The target is a phosphohydrolase from Pogseptimavirus, possibly a single domain of it.

Target sequence: MKKEKLAELVARGAHKGQKYGGYDYDYHLEMVVGMARFLYPESPKLGLILQGCWLHDVVEDTDLSLDDLRDMGFHHEVVKAVSLVTKDEKYVKDKHFLYLASIAQDNLAFKVKVADTMANLQQNVREGNYSGVRKYTIQLKELHEAKSQRSTHV

Starting minibinder: MSEELKETASLIVELLKEVPKENRKRLIKKFIKILSKIYDLDTNAEEFVKEFEELVKKYTDDEELIEDFEELFDKFLERVRKR

Folding the sequences together gives this model.
Amino acid sequence: MKKEKLAELVARGAHKGQKYGGYDYDYHLEMVVGMARFLYPESPKLGLILQGCWLHDVVEDTDLSLDDLRDMGFHHEVVKAVSLVTKDEKYVKDKHFLYLASIAQDNLAFKVKVADTMANLQQNVREGNYSGVRKYTIQLKELHEAKSQRSTHV
Amino acid sequence: MSEELKETASLIVELLKEVPKENRKRLIKKFIKILSKIYDLDTNAEEFVKEFEELVKKYTDDEELIEDFEELFDKFLERVRKR
């Protein structure tokens, strides 16, 4: 509970002034967190999932680093999930499936990314942006495929 | 003094009691930046700082931690005044 509130504080402060479409970035963060509560209400790791959801873009979009998150005492599973969902400076669009595959190898990162993808899908449906709806529907399929392939040879 | 601010101060102080002492100043700097954004401290920063420092003293007897907050808030206020 304390770490969930800390994650929220850190994310809201770090993203202050940023936009998600016509909304403050907090709108997006709240939607992702709410989606995770909807998707995973009985998870014994819900607290860690919600922390990952609050923090999922802080390294990508702000001046906070993974080391800052470690120093703030976030559990190593949360820091790893944030690391996996962060597109680094070497990210190339053609490697999108490899990015999703790396996320699918980690159960916490996978759940955070599904919640993020579902929130983006929901918003694009609300806005009637059919190219965005197609994009995030395909991304959900790709995440599911990557997770299934993780288990194929074990 | 709002309940939100009290909760925020308690959260930050409890964290800083648990972290290595050598990391405290760096983390306080990060939290001052976060607080400055959340509370829009371009104006009236002195009133906020006074209130927050009183909350720090309420939530800990660690004189070294209190002094770290005071030092780093002083540097923050100097920066704000130069704007």

Every structure and effect described here is a computational prediction, and none has been confirmed by experiment.

The first trial, Lys37→Leu + Ile38→Gly, makes predicted binding much weaker. In the starting design, which serves as the template, both residues sit in the binder's second helix, Lys37 against target Lys16 and Ile38 against target Leu9 and Gly13. The variant has no reliable pose. Glycine tends to destabilize helices, but its effect cannot be separated from the loss of the lysine.

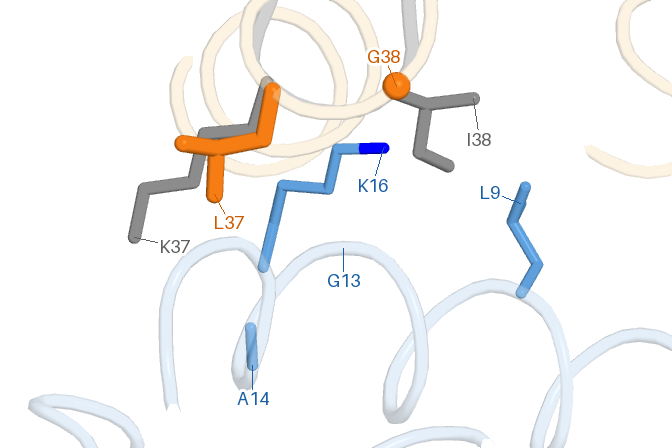
Lys37→Leu + Ile38→Gly overlaid on the template's pose near target Leu9, Gly13 and Lys16, with old side chains gray, new ones orange and target residues blue. Only one of the repeated predictions is pictured each time, with dashes for its possible hydrogen bonds; the discussion ignores those that don't recur across predictions.

With Ala9→Val, in the binder's first helix, predicted binding is weaker. Neither residue touches the target consistently, so the contacts offer no explanation. Valine's branched side chain may suit the helix less well than alanine.

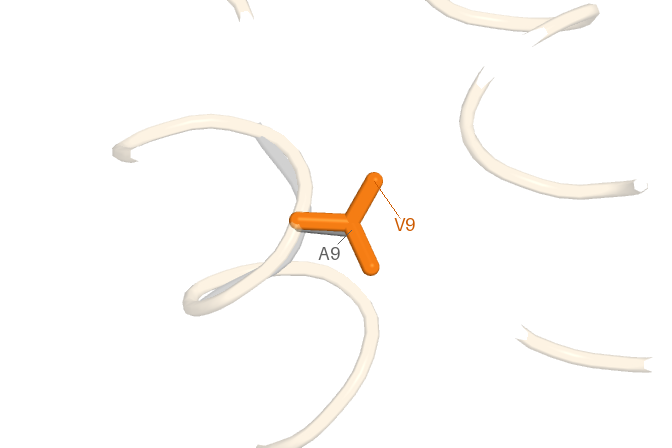
Ala9→Val, with no target residue near enough to be drawn.

Leu27→Lys weakens predicted binding. The leucine, in the second helix, rests against target Asp71, and the lysine hydrogen-bonds to that residue's backbone instead. The pose shifts: binder Lys30 and Lys33 gain salt bridges, but Arg26 loses its own, while Thr8 and Leu15 leave target Leu9 and Met72. The new polar contacts apparently do not repay the lost packing.

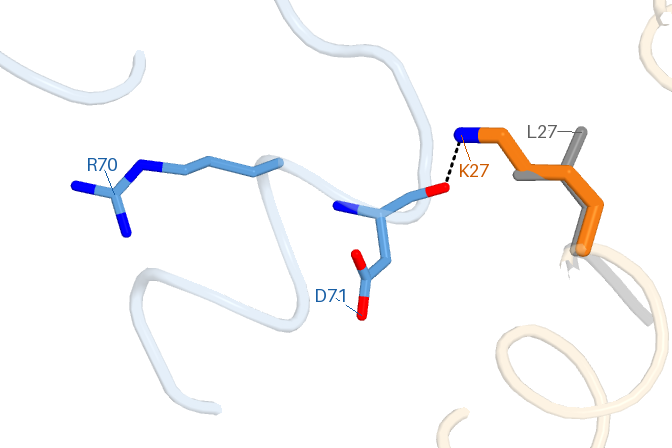
Leu27→Lys beside target Arg70 and Asp71, with the old binder overlaid on the new pose.

Predicted binding is far weaker after Lys33→Arg + Ile34→Val. In the template's second helix, Lys33 forms a salt bridge with target Asp63, and Ile34 lies against target Leu9 and Val10. Both changes are chemically conservative, yet the variant cannot be placed with confidence. Valine may underfill the hydrophobic patch, though arginine could also be responsible.

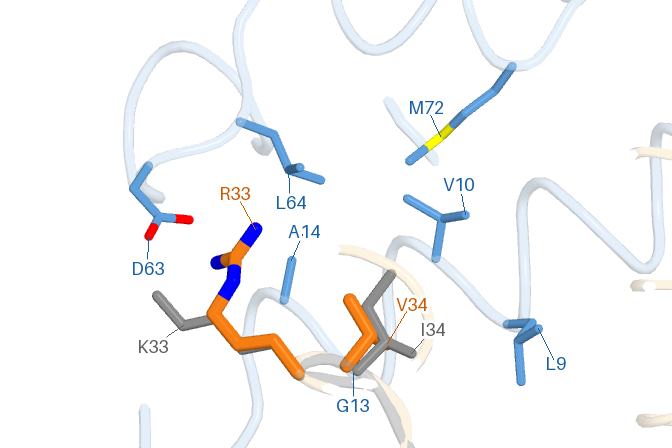
Lys33→Arg + Ile34→Val overlaid on the template's pose, near target Leu9, Val10 and Asp63.

Phe31→Ser leaves predicted binding much weaker. The aromatic ring extends from the second helix to target Leu6 and Met72, whereas serine makes no consistent contact. A small polar side chain probably leaves a gap between these nonpolar residues.

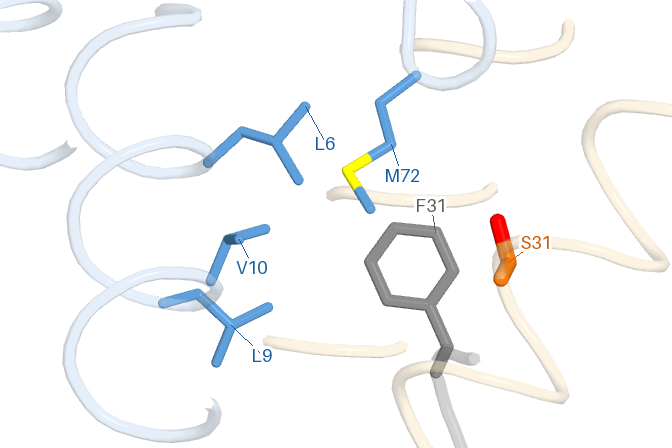
Phe31→Ser with target Leu6, Leu9, Val10 and Met72.

For Leu15→Phe, in the first helix, predicted binding is far weaker. Leucine touches target Met72, but phenylalanine lies against target Lys3 and Leu6 instead. The ring may be too bulky for the leucine's place, so adding hydrophobic surface is not enough.

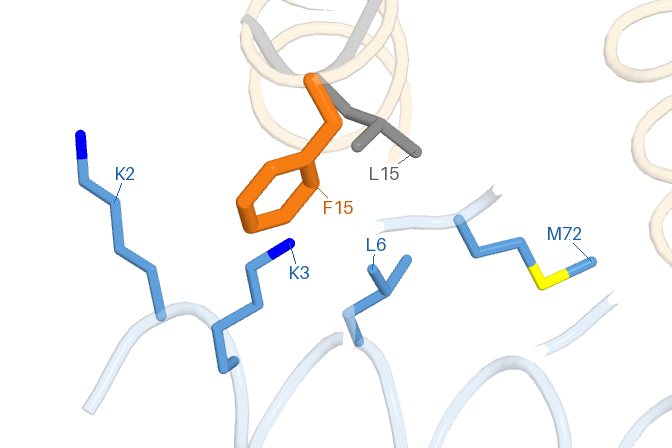
Leu15→Phe among target Lys2, Lys3, Leu6 and Met72.

Ile34→Ser greatly weakens predicted binding. The isoleucine's contact with target Leu9 and Val10 gives way to a model with no dependable pose. Since this change comes alone, it points to position 34 as a likely hydrophobic anchor.

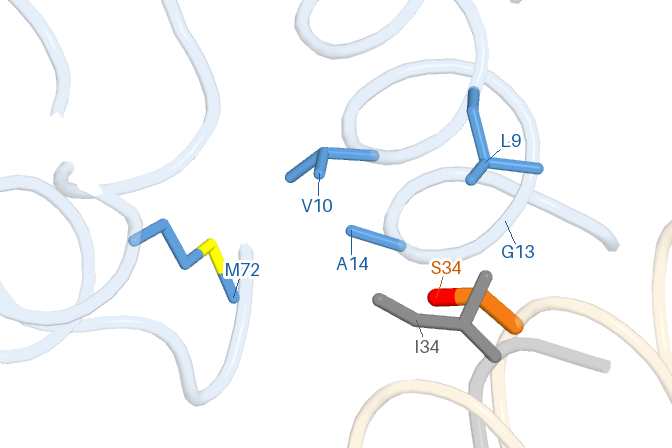
Ile34→Ser near target Leu9, Val10, Gly13 and Ala14.

With Ile12→Tyr + Arg26→Tyr, predicted binding is much weaker. The pair replaces a first-helix contact with target Leu9 and a second-helix salt bridge to target Asp71, and the resulting pose is uncertain. Tyrosine is bulkier than isoleucine and lacks arginine's charge, so either change could be costly.

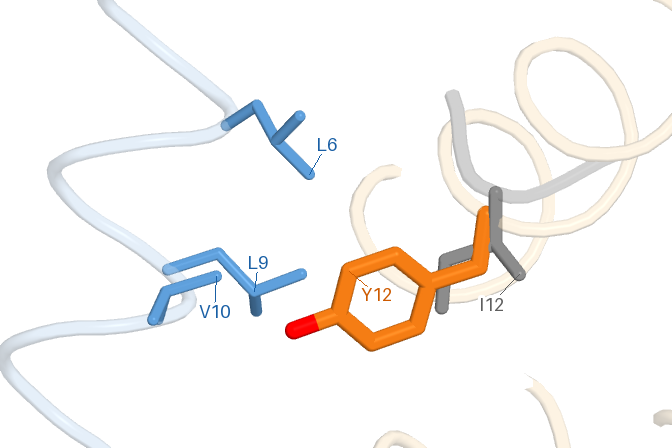
Ile12→Tyr overlaid on the template's pose, near target Leu6, Leu9 and Val10.

Leu15→Val + Ile38→Ser makes predicted binding stronger. Valine keeps the contact with target Met72 and adds Leu6, and binder Leu27 now reaches Met72 too. Serine gives up the isoleucine's packing on target Leu9 and only grazes Gly13 and Lys16. Smaller side chains may let the helices settle more snugly, although neither change can be credited alone. This variant becomes the template.

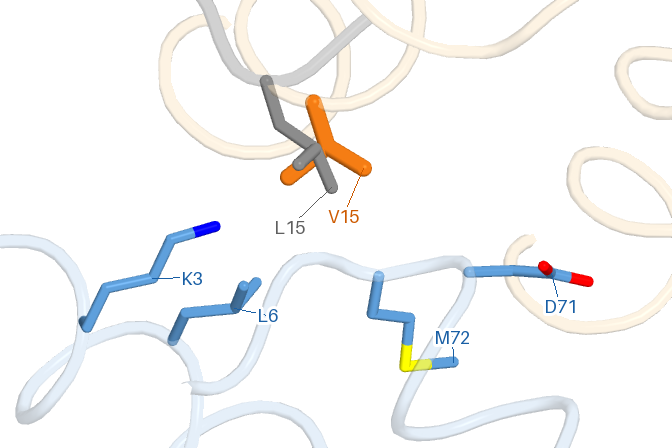
Leu15→Val with target Lys3, Leu6, Asp71 and Met72.

Predicted binding becomes far weaker with Ile34→Phe + Ser38→Ile. Phenylalanine retains target Val10 and Gly13 and extends to Ala14 and Leu64, while the restored isoleucine meets Arg12 and Gly13. Binder Phe31 gains target Leu9, but binder Lys37 loses Gly13. Enlarging residues on adjacent helical turns may crowd the surface around this target glycine.

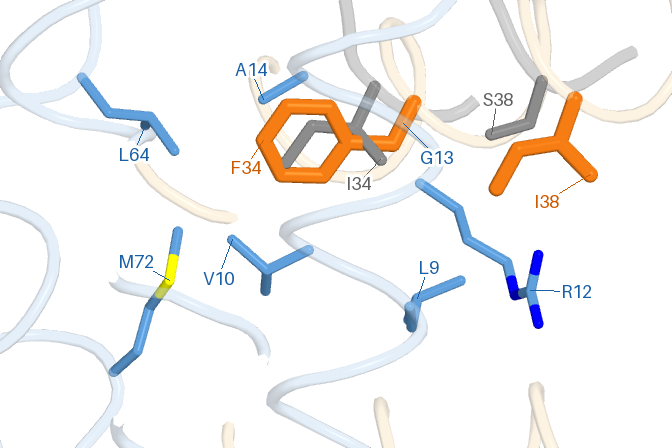
Ile34→Phe + Ser38→Ile near target Val10, Arg12, Gly13, Ala14 and Leu64.

Ile12→Met + Val19→Thr gives weaker predicted binding. Methionine fails to hold the isoleucine's contact with target Leu9, while threonine, in the loop after the first helix, only brushes target Asp71, as valine does. Binder Arg26 also loses a salt bridge to target Asp68, and binder Lys37 its packing against Lys16. The lost Leu9 contact is a plausible cause, but it is not tested separately.

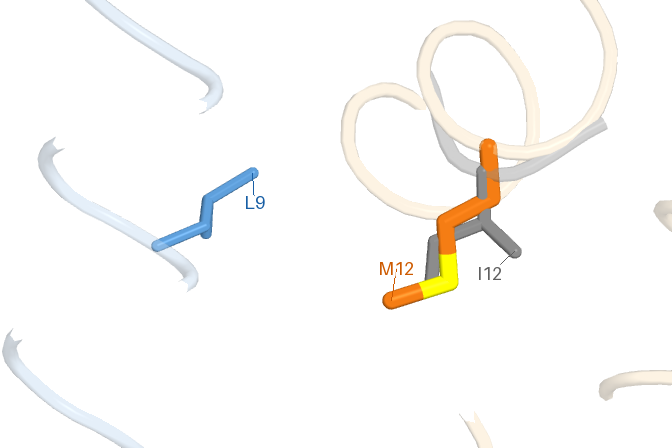
Ile12→Met beside target Leu9.

After Thr8→Asp, predicted binding is stronger. Both side chains lie against target Leu9 from the first helix, and the aspartate forms no salt bridge, so its own contacts do not explain the gain. Elsewhere, binder Leu11 picks up target Leu6 and binder Ile34 picks up Leu9, suggesting a subtly better fit. Asp8 joins the template.

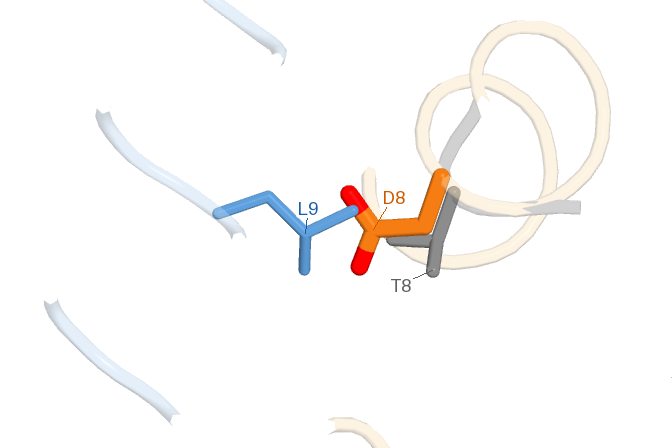
Thr8→Asp beside target Leu9.

Ile34→Phe, this time alone, makes predicted binding much weaker. The ring again reaches target Val10, Gly13, Ala14 and Leu64, but it gives up the isoleucine's contact with Leu9. Taken with the serine result, this suggests that the site needs a particular nonpolar shape, and that a wider reach does not mean a better fit.

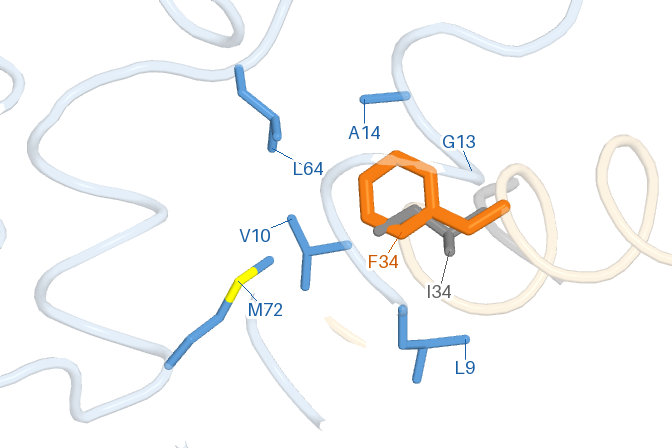
Ile34→Phe among target Leu9, Val10, Gly13, Ala14 and Leu64.

Val19→Ala + Asn23→Ser strengthens predicted binding. Alanine, like valine, scarcely meets target Asp71. Early in the second helix, however, serine sits against Asp71 and hydrogen-bonds to it, where asparagine has no stable contact. Binder Pro20 also reaches Asp71, while Lys30 gains target Leu64 and Ile34 gains Gly13. The shorter side chains may allow a closer approach, and both enter the template.

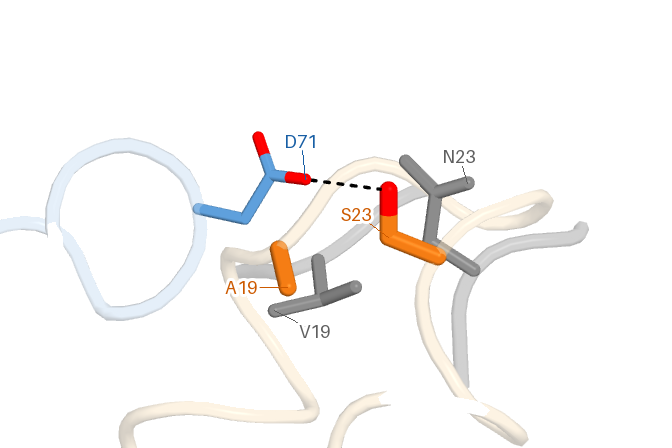
Val19→Ala + Asn23→Ser beside target Asp71.

With Ser23→Asn + Lys37→Val, predicted binding is weaker. Asparagine loses the hydrogen bond to target Asp71. Valine touches target Gly13 and Lys16 but lacks the lysine's backbone-mediated hydrogen bonds with Ala14 and Lys16. Binder Pro20, Leu27 and Lys30 each give up contact as well. The result fits a useful role for Ser23, though position 37 could account for some or all of the decline.

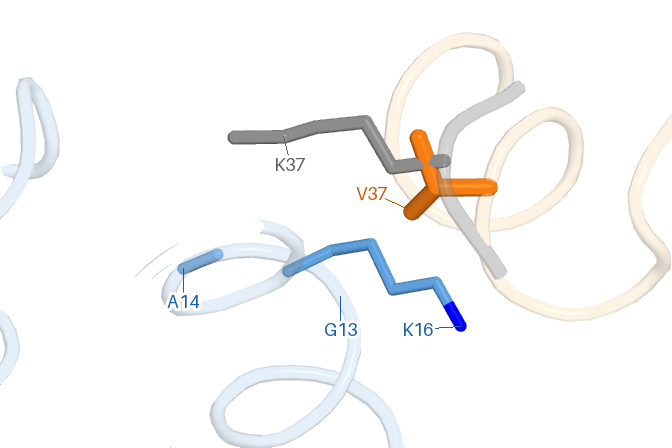
Lys37→Val near target Gly13, Ala14 and Lys16.

Asp40→Gln leaves predicted binding essentially unchanged. In the loop after the second helix, a salt bridge to target Lys16 becomes simple packing, and binder Lys37 loses its backbone hydrogen bond to the same residue. These peripheral interactions seem to contribute little, and the template keeps Asp40.

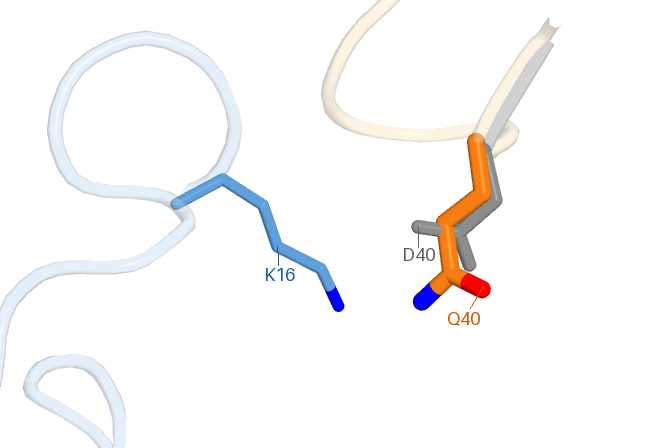
Asp40→Gln beside target Lys16.

The best design carries Thr8→Asp + Leu15→Val + Val19→Ala + Asn23→Ser + Ile38→Ser. Its predicted binding is much stronger than that of the starting design, and its interface is modelled with confidence.

Final minibinder: MSEELKEDASLIVEVLKEAPKESRKRLIKKFIKILSKSYDLDTNAEEFVKEFEELVKKYTDDEELIEDFEELFDKFLERVRKR

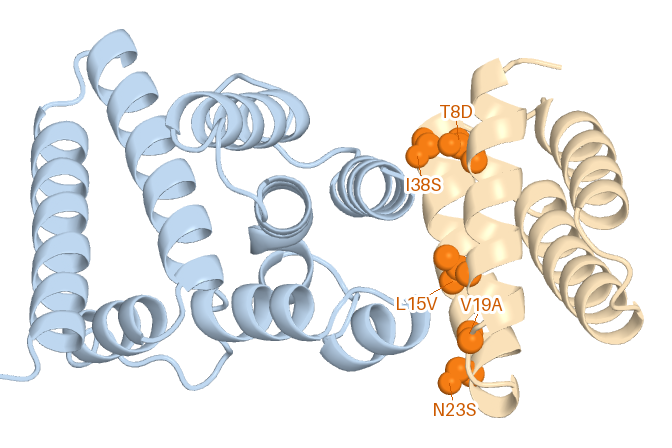
The final complex, with the target pale blue, the binder pale orange and side chains that differ from the start shown as orange spheres.

The predictions favor a binder that covers target Leu6, Leu9, Val10 and Met72 with closely fitted nonpolar side chains. The clearest anchors are binder Phe31 and Ile34, supported by Leu11, Ile12, Val15 and Leu27. Position 31 appears to need a large hydrophobic residue, position 34 does best with isoleucine, and position 15 suits a compact aliphatic one.

Around this core, the favored design meets target Asp63, Asp68 and Asp71 with positive charge from Arg26, Lys30 and Lys33, and with a hydrogen bond from Ser23. It keeps Lys37 beside target Ala14 and Lys16, and does better with aspartate than threonine at position 8. Small residues at 19, 23 and 38 are also favored, although each was tested only alongside another change. Position 40 tolerates losing its charge.

The predictions argue against phenylalanine at 15 or 34, serine at 31 or 34, lysine at 27 and valine at 9. On this surface, they reward a close fit more than added bulk.